The target is the Polymerase beta nucleotidyltransferase domain-containing protein from the Asgard group.

Target sequence: MNQEGFLDEIVAKIREELGDQVDFIVLFGSMSTGETHPLSDIDIGVRISNPRKNLHLVYADLLSLFDFVEKGESPKIDVTLLNLADLTLLYRVVRDGQLLYTRDEEVWPRFVEYVLVRYPDWEYYIQDYLRQSLGAEQ

Starting binder sequence: SRIRELEEEVDRLIEEIMEKLRESREAKLRGDEEEYRRLKREKKSLARRLMKVNKELWRERMKQ

Predicted complex (target, then binder):
Amino acid sequence: MNQEGFLDEIVAKIREELGDQVDFIVLFGSMSTGETHPLSDIDIGVRISNPRKNLHLVYADLLSLFDFVEKGESPKIDVTLLNLADLTLLYRVVRDGQLLYTRDEEVWPRFVEYVLVRYPDWEYYIQDYLRQSLGAEQ
Amino acid sequence: SRIRELEEEVDRLIEEIMEKLRESREAKLRGDEEEYRRLKREKKSLARRLMKVNKELWRERMKQ
Repeated sequence: MNQEGFLDEIVAKIREELGDQVDFIVLFGSMSTGETHPLSDIDIGVRISNPRKNLHLVYADLLSLFDFVEKGESPKIDVTLLNLADLTLLYRVVRDGQLLYTRDEEVWPRFVEYVLVRYPDWEYYIQDYLRQSLGAEQ
Repeated sequence: SRIRELEEEVDRLIEEIMEKLRESREAKLRGDEEEYRRLKREKKSLARRLMKVNKELWRERMKQ
């Protein structure tokens, strides 16, 4: 099975489990940047739109989809529920991620705006915290 | 190289989106609703372009 067929199967599996609450599915990490090795992890990010569910239970369900590893040549699949990820990870998704599935054409632009509105303030907050921490060490 | 060109385009698009976000915030604070709506449309278009560039970048990297 080629790489695109394998990714299509991953997407289909996630969509079967979570149905129409999936906003998008993205490939990121070393696989998206071309730095792959035979044992490289496949990093998959999933974002959902339905806040009514307990996000930790959704994440547990996602992890269980890929709990088993078929013996042989199957790479390890790392799934992340992006609704629980911090802004540093989300920024990497925006910058380096390859979109595998989107529910509609508005979802990805909305996610990009969400991240980029907040990321500069997040970066500033971290730098300000470091300055205060270093000053407090005096 | 083509990969380097695409990577540079990603950087430019992210910087441009961030600039439009800052301009959009200022337009909203001064009540310039027309400019705010224009900037919102431009940000959305840039985000779609970023998606297309990343898709092309992935294709180029897969050739190697």

Every structure and binding outcome described here is a computational prediction, not a measurement.

## Step 1: N54K

With N54K, the binder is expected to bind less tightly. N54, on the binder's second helix, lightly brushes the target's V94, R95, G97 and Q98. With lysine there, the binder cannot be placed reliably, so its new contacts are unknown. A longer, positive side chain may fit poorly beside the target's R95. The starting design is retained.

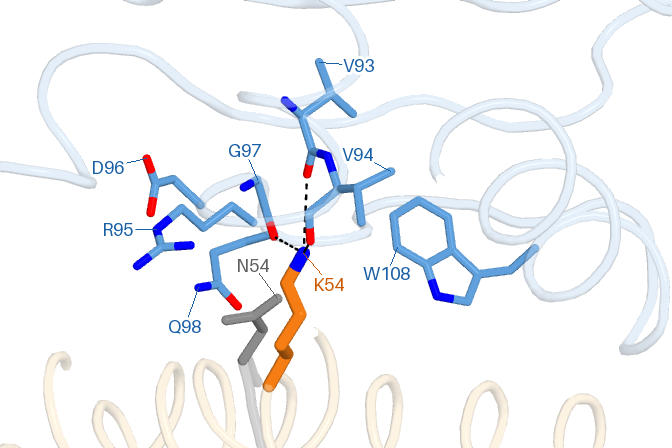
N54K near target V94, R95, G97 and Q98, with the old side chain gray, the new one orange and target residues blue. Dashes in these pictures mark polar contacts in a single prediction; the discussion ignores those that don't recur across predictions.

## Step 2: M51V

For M51V, the predicted binding is unchanged relative to the best design so far. Methionine at this second-helix position rests against the target's L99 and W108, and valine reaches both as well. This hydrophobic patch apparently does not need methionine's length. The mutation is not kept.

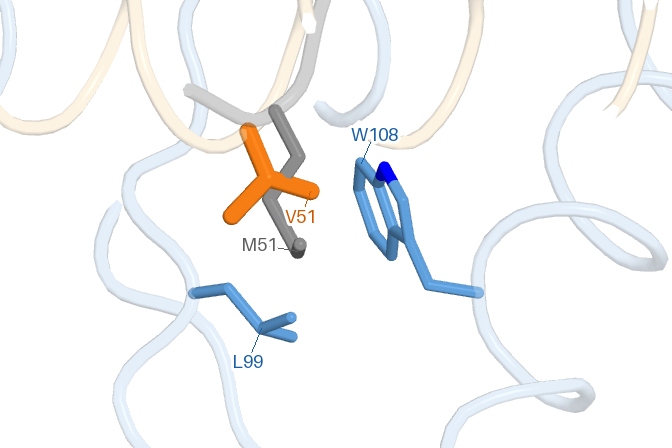
M51V beside target L99 and W108.

## Step 3: M62Y

M62Y modifies the end of the second helix, and the computed affinity holds steady. Methionine touches the target's Q3, whereas tyrosine lies against the target's M31 and hydrogen-bonds to its backbone. The exchange seems an even one, and M62 stays.

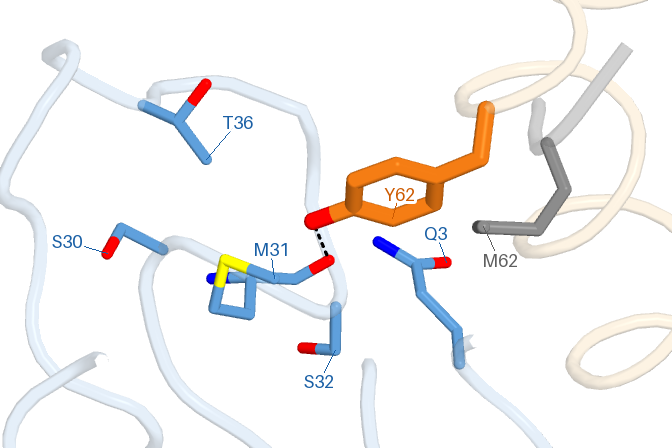
M62Y with target Q3, S30, M31 and S32.

## Step 4: K44H

The prediction flags K44H as possibly neutral for affinity. The binder's lysine forms a salt bridge with the target's E106, and histidine substitutes a hydrogen bond while keeping the contact with target P109. Elsewhere, binder N54 gains a hydrogen bond to the backbone of target R95, while binder R48 and M62 lose their links to target E106 and Q3, respectively. These shifts may cancel out. K44 remains.

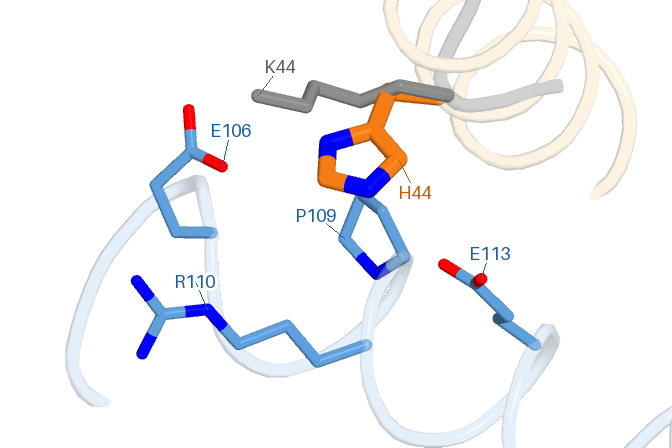
K44H among target E106, P109, R110 and E113.

## Step 5: D11I

With D11I, the binder is expected to bind about as tightly. D11, on the first helix, pairs its charge with the target's R95, while isoleucine finds no lasting partner. The salt bridge seems to contribute little, as is common when water competes for both charges. The mutation is set aside.

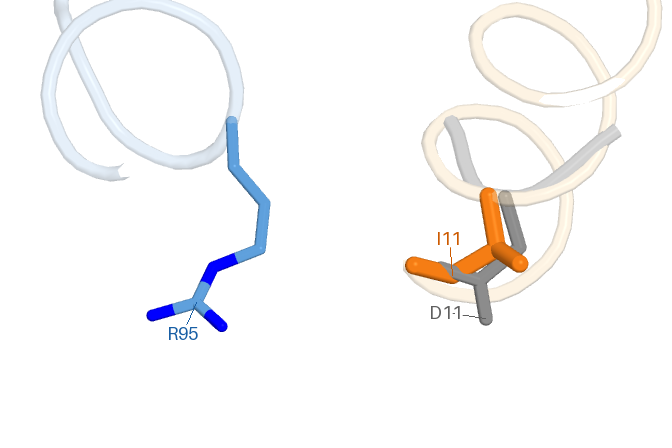
D11I and target R95.

## Step 6: L50F

For L50F, the predicted binding is weakened relative to the best design so far. L50, on the second helix, only grazes the target's V94, and the phenylalanine variant yields no dependable arrangement of the complex. The rigid ring may be too bulky for the site, though there are no new contacts to confirm this. L50 stays.

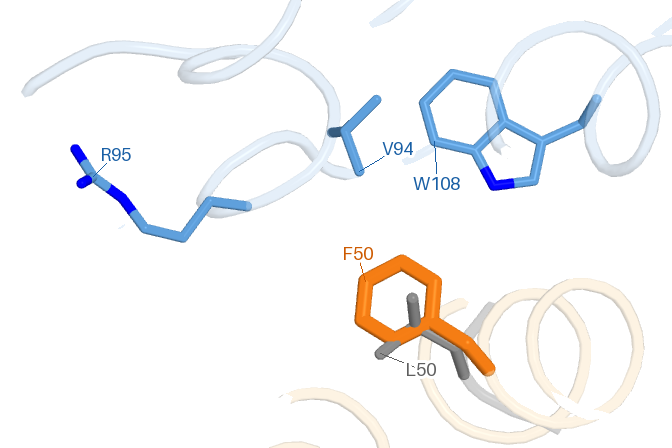
L50F near target V94, R95 and W108.

## Step 7: K43W

K43W alters the second helix, and the binder's predicted affinity rises sharply. Lysine forms a salt bridge with the target's E113. Tryptophan gives that up and lies against both E113 and P109, which suggests that this target helix is better served by a broad ring covering its nonpolar atoms than by a charge pair.

Binder N54 also gains a hydrogen bond to the backbone of target R95 and a contact with D96. Binder A47 loses touch with target P109 and V112, as binder M62 does with target Q3. K43W is carried forward.

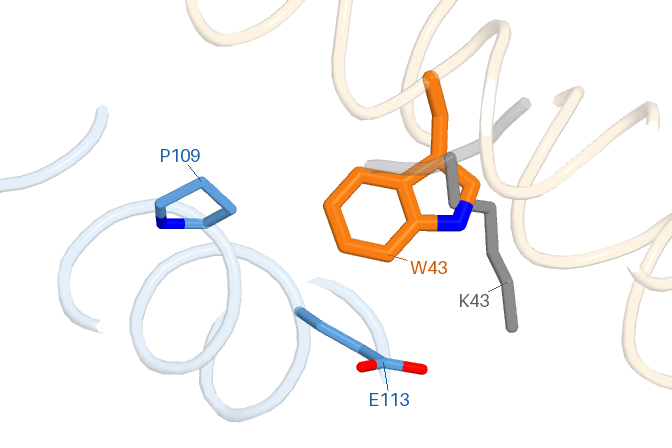
K43W beside target P109 and E113.

## Step 8: R25V

The prediction flags R25V for a possible large loss of affinity. In the best design so far, binder R25 leans on the target's V117, whereas valine only skims the target's W122. Binder M18 also moves from target P120 to W122. Arginine's long side chain may help seat this end of the binder in a way that a short, branched one cannot. R25 is retained.

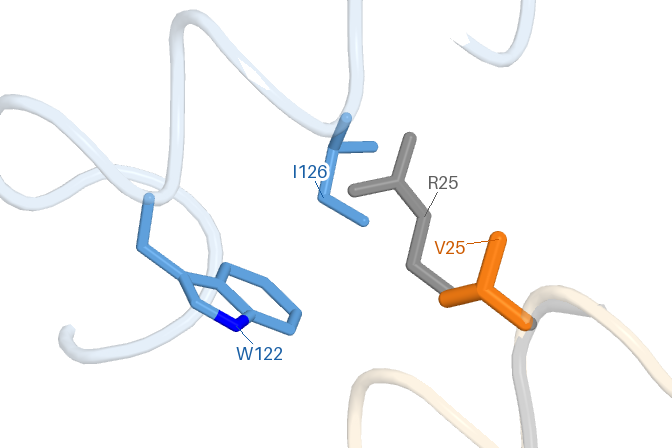
R25V near target W122 and I126, with the old binder laid onto the new pose.

## Step 9: R59M

With R59M, the binder is expected to hold the target about as tightly. R59, late in the second helix, makes a salt bridge with the target's E4, and methionine makes no persistent contact. Binder W58 and M62 pick up target M31 and Q3, respectively, while binder R61 leaves target G34. The bridge is perhaps dispensable or compensated by these neighbors. The mutation is not adopted.

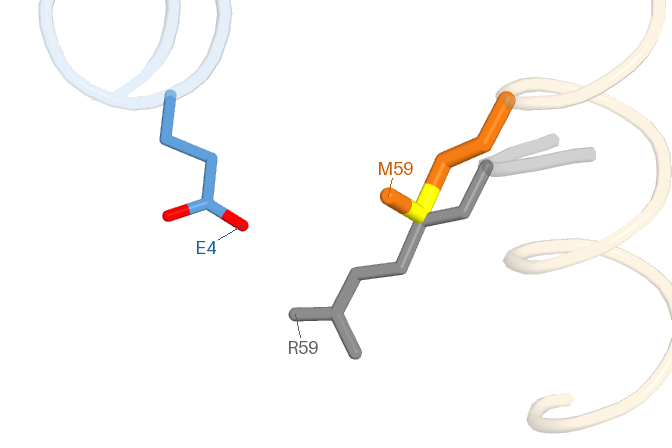
R59M and target E4.

## Step 10: D11L

For D11L, the modelled binding is level with the best design so far. The salt bridge to the target's R95 gives way to a glancing contact. Among other shifts, binder I17 and A47 gain contact with target V112, and binder R59 loses its bridge to target E4. As with isoleucine, removing this charge has no evident net cost. D11 stays.

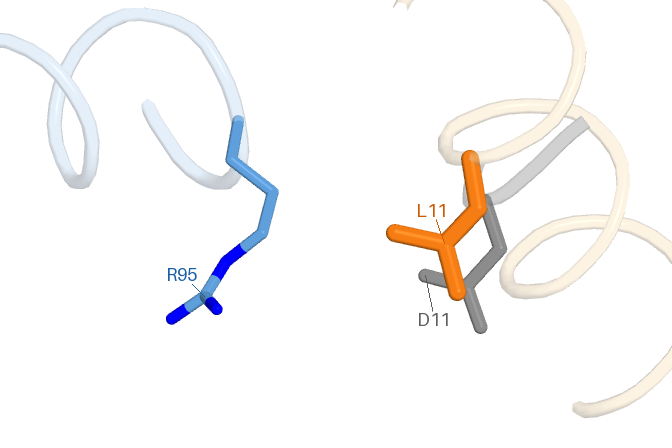
D11L and target R95.

## Step 11: R48W

R48W changes the middle of the second helix, and the computed affinity rises. Arginine here hardly reaches the target's E106. Tryptophan settles against the target's L99, E105, W108 and P109 and hydrogen-bonds to the backbone of E105. The indole probably suits the site because it combines a wide nonpolar face with a hydrogen-bond donor.

Binder A47 and M51 gain contacts with target V112 and Q98, respectively, while binder L21 and R59 lose theirs with target L116 and E4. R48W joins K43W in the best design so far.

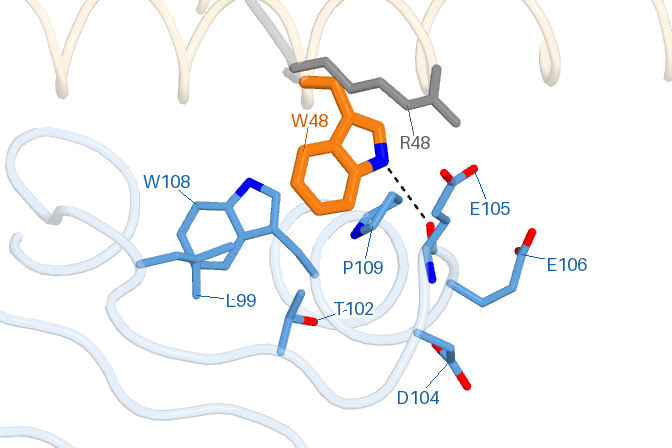
R48W among target L99, E105, E106, W108 and P109.

## Step 12: W48H

The prediction flags W48H for a possible loss of affinity. Histidine sustains none of tryptophan's contacts with the target's L99, E105, W108 and P109, including the backbone hydrogen bond. The contacts just gained by binder A47 and M51 also disappear. Histidine is aromatic and can donate a hydrogen bond too, so tryptophan's size and hydrophobicity are likely what matter. W48 is kept.

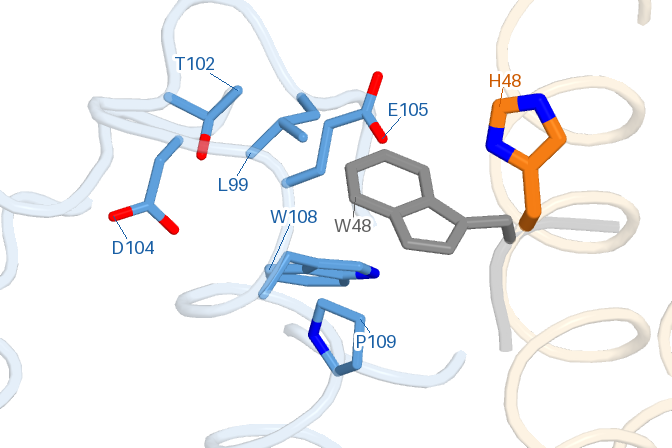
W48H among target L99, E105, W108 and P109.

## Step 13: R49K

With R49K, the binder is expected to bind about as tightly as before. Neither side chain at this second-helix position engages the target consistently, and the positive charge is conserved. Binder L21 regains target L116 without evident benefit. R49 remains.

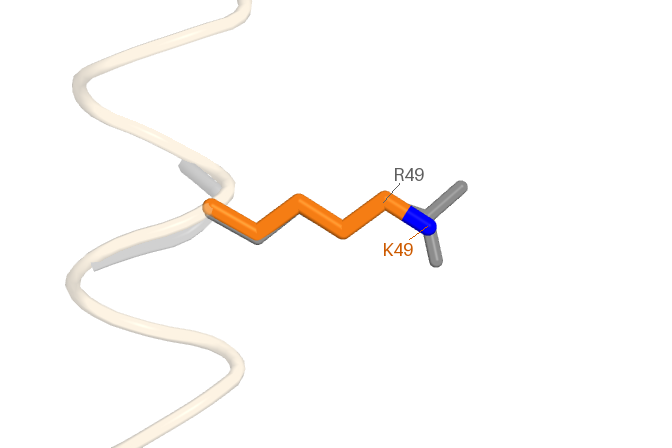
R49K, with no target residue close enough to be drawn.

## Step 14: R61K

For R61K, the predicted binding is essentially unchanged from the best design so far. R61, near the binder's C-terminus, lies along the target loop of S32, T33 and G34 and hydrogen-bonds to the backbone of the first two. Lysine maintains none of this. The contacts do not explain why the loss is tolerated. R61 stays.

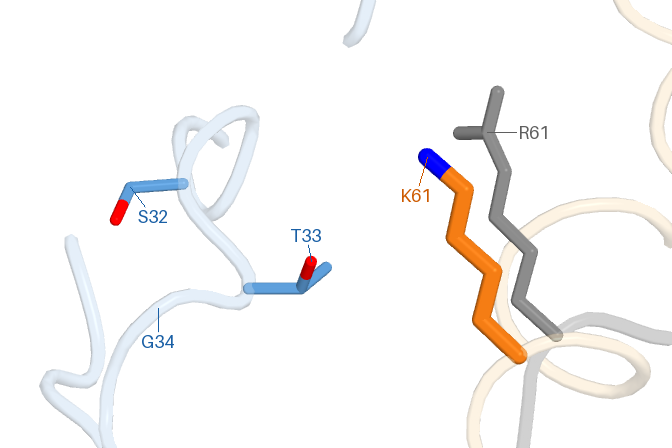
R61K beside target S32, T33 and G34.

## Step 15: M51A

M51A trims a side chain on the second helix, and the predicted affinity rises. Methionine touches the target's Q98, L99 and W108, while alanine touches only W108. However, binder W48 now reaches target T102, and binder W58 reaches target M31.

Removing bulk may let these tryptophans settle more fully. Valine brings no such gain in step 2, but it is larger than alanine and is tested without W48, so the benefit could depend on either difference. M51A is carried forward with K43W and R48W.

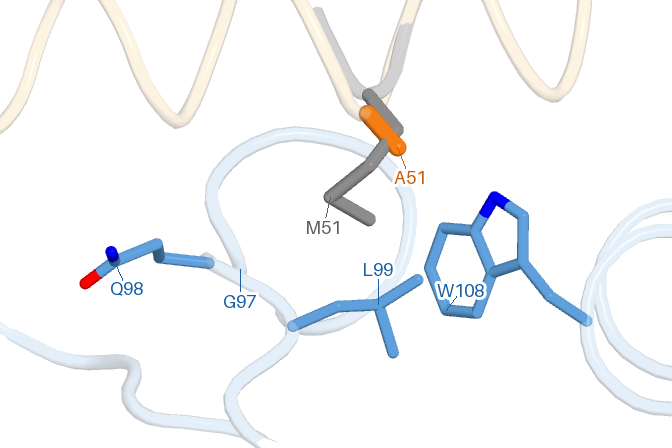
M51A near target G97, Q98, L99 and W108.

## Step 16: W58F

The prediction flags W58F as possibly making no difference to affinity. Tryptophan, late in the second helix, contacts the target's E4, L7, L27, M31 and Q98. Phenylalanine keeps L7, L27 and Q98, and binder R61 gains hydrogen bonds to the backbone of target S32 and T33. A smaller ring seems enough to cover the two leucines. W58 is retained.

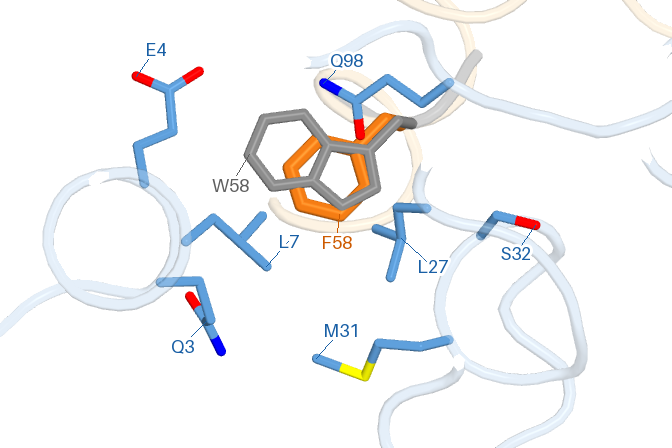
W58F among target E4, L7, L27, M31 and Q98.

## Step 17: V10E

With V10E, the binder is expected to bind less tightly. V10, on the first helix, sits against the target's R95. Glutamate might seem a natural partner for that arginine, but it ends up near the target's D96. Repulsion between the two acids, along with the loss of valine's packing, is a plausible cause. V10 stays.

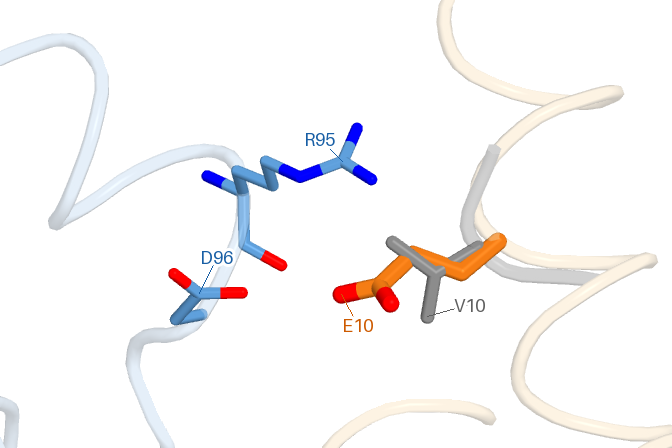
V10E beside target R95 and D96.

## Step 18: R61P

For R61P, the computed binding roughly matches the best design so far. In this design, binder R61 only brushes the target's M31, S32 and T33. Proline makes no regular contact, while binder W58 adds one with target F28. Proline usually disrupts helices, but may do little harm so near the chain's end. The mutation is not kept.

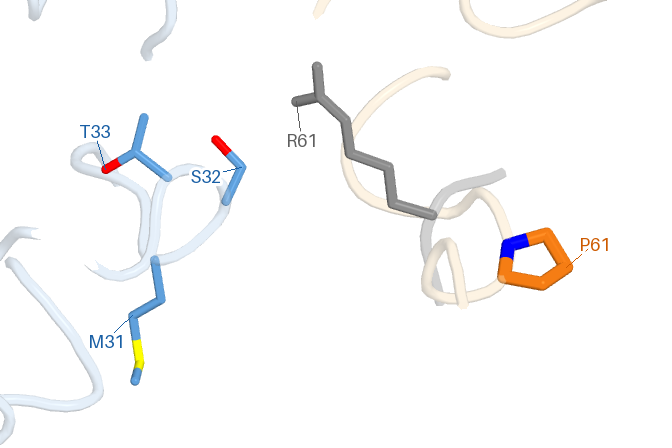
R61P near target M31, S32 and T33.

## Step 19: L50V

L50V shortens a second-helix side chain, and the modelled affinity holds steady. Leucine now rests against the target's V94, which valine scarcely reaches. In possible compensation, binder I14 and I17 gain target L116 and V112, respectively, and binder N54 hydrogen-bonds to the backbone of V94. Taken with L50F, this suggests that the position tolerates shrinking better than enlargement. L50 remains.

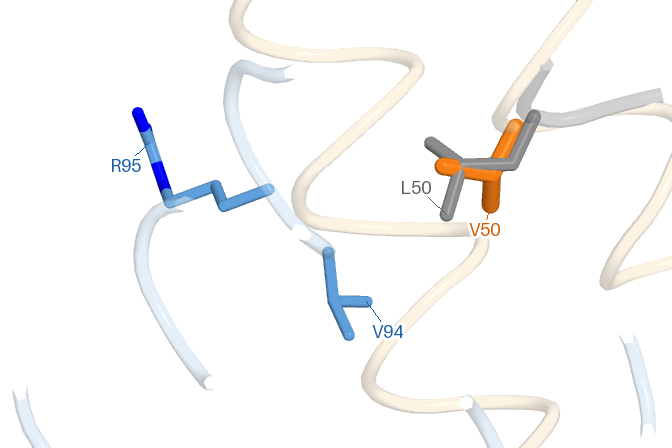
L50V beside target V94 and R95.

## What the predictions favor

The best design overall is K43W+R48W+M51A, which is predicted to bind far better than the starting design, through a confidently modelled interface.

Final binder sequence: SRIRELEEEVDRLIEEIMEKLRESREAKLRGDEEEYRRLKREWKSLAWRLAKVNKELWRERMKQ

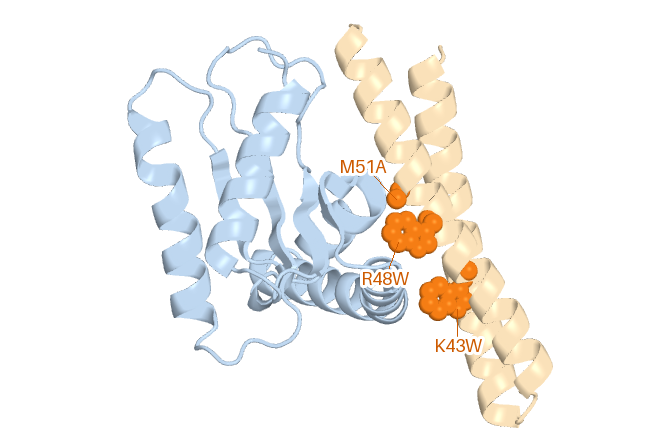
The whole final complex, with the target pale blue, the binder pale orange and the side chains of K43W+R48W+M51A as orange spheres.

The predictions favor large aromatic side chains around the target's P109. Tryptophan at binder position 43 covers target P109 and E113, and tryptophan at 48 spans target L99, W108 and P109 while hydrogen-bonding to the backbone of E105. With both present, alanine is preferred to methionine at 51. Around target V94 to G97, the favored binder residues are modest in size: valine at 10, leucine or valine at 50, and asparagine at 54. Either tryptophan or phenylalanine at 58 serves against target L7 and L27. The binder's I14, I17, M18 and L21 supply further nonpolar contacts, although no step tests them.

The predictions argue against an acid at binder position 10, valine in place of the long arginine at 25, histidine at 48, phenylalanine at 50 and lysine at 54. They are largely indifferent to the salt bridges from 11 and 59 and the hydrogen bonds from 61. On this surface, they favor well-fitted nonpolar contact, with room for the large rings to settle.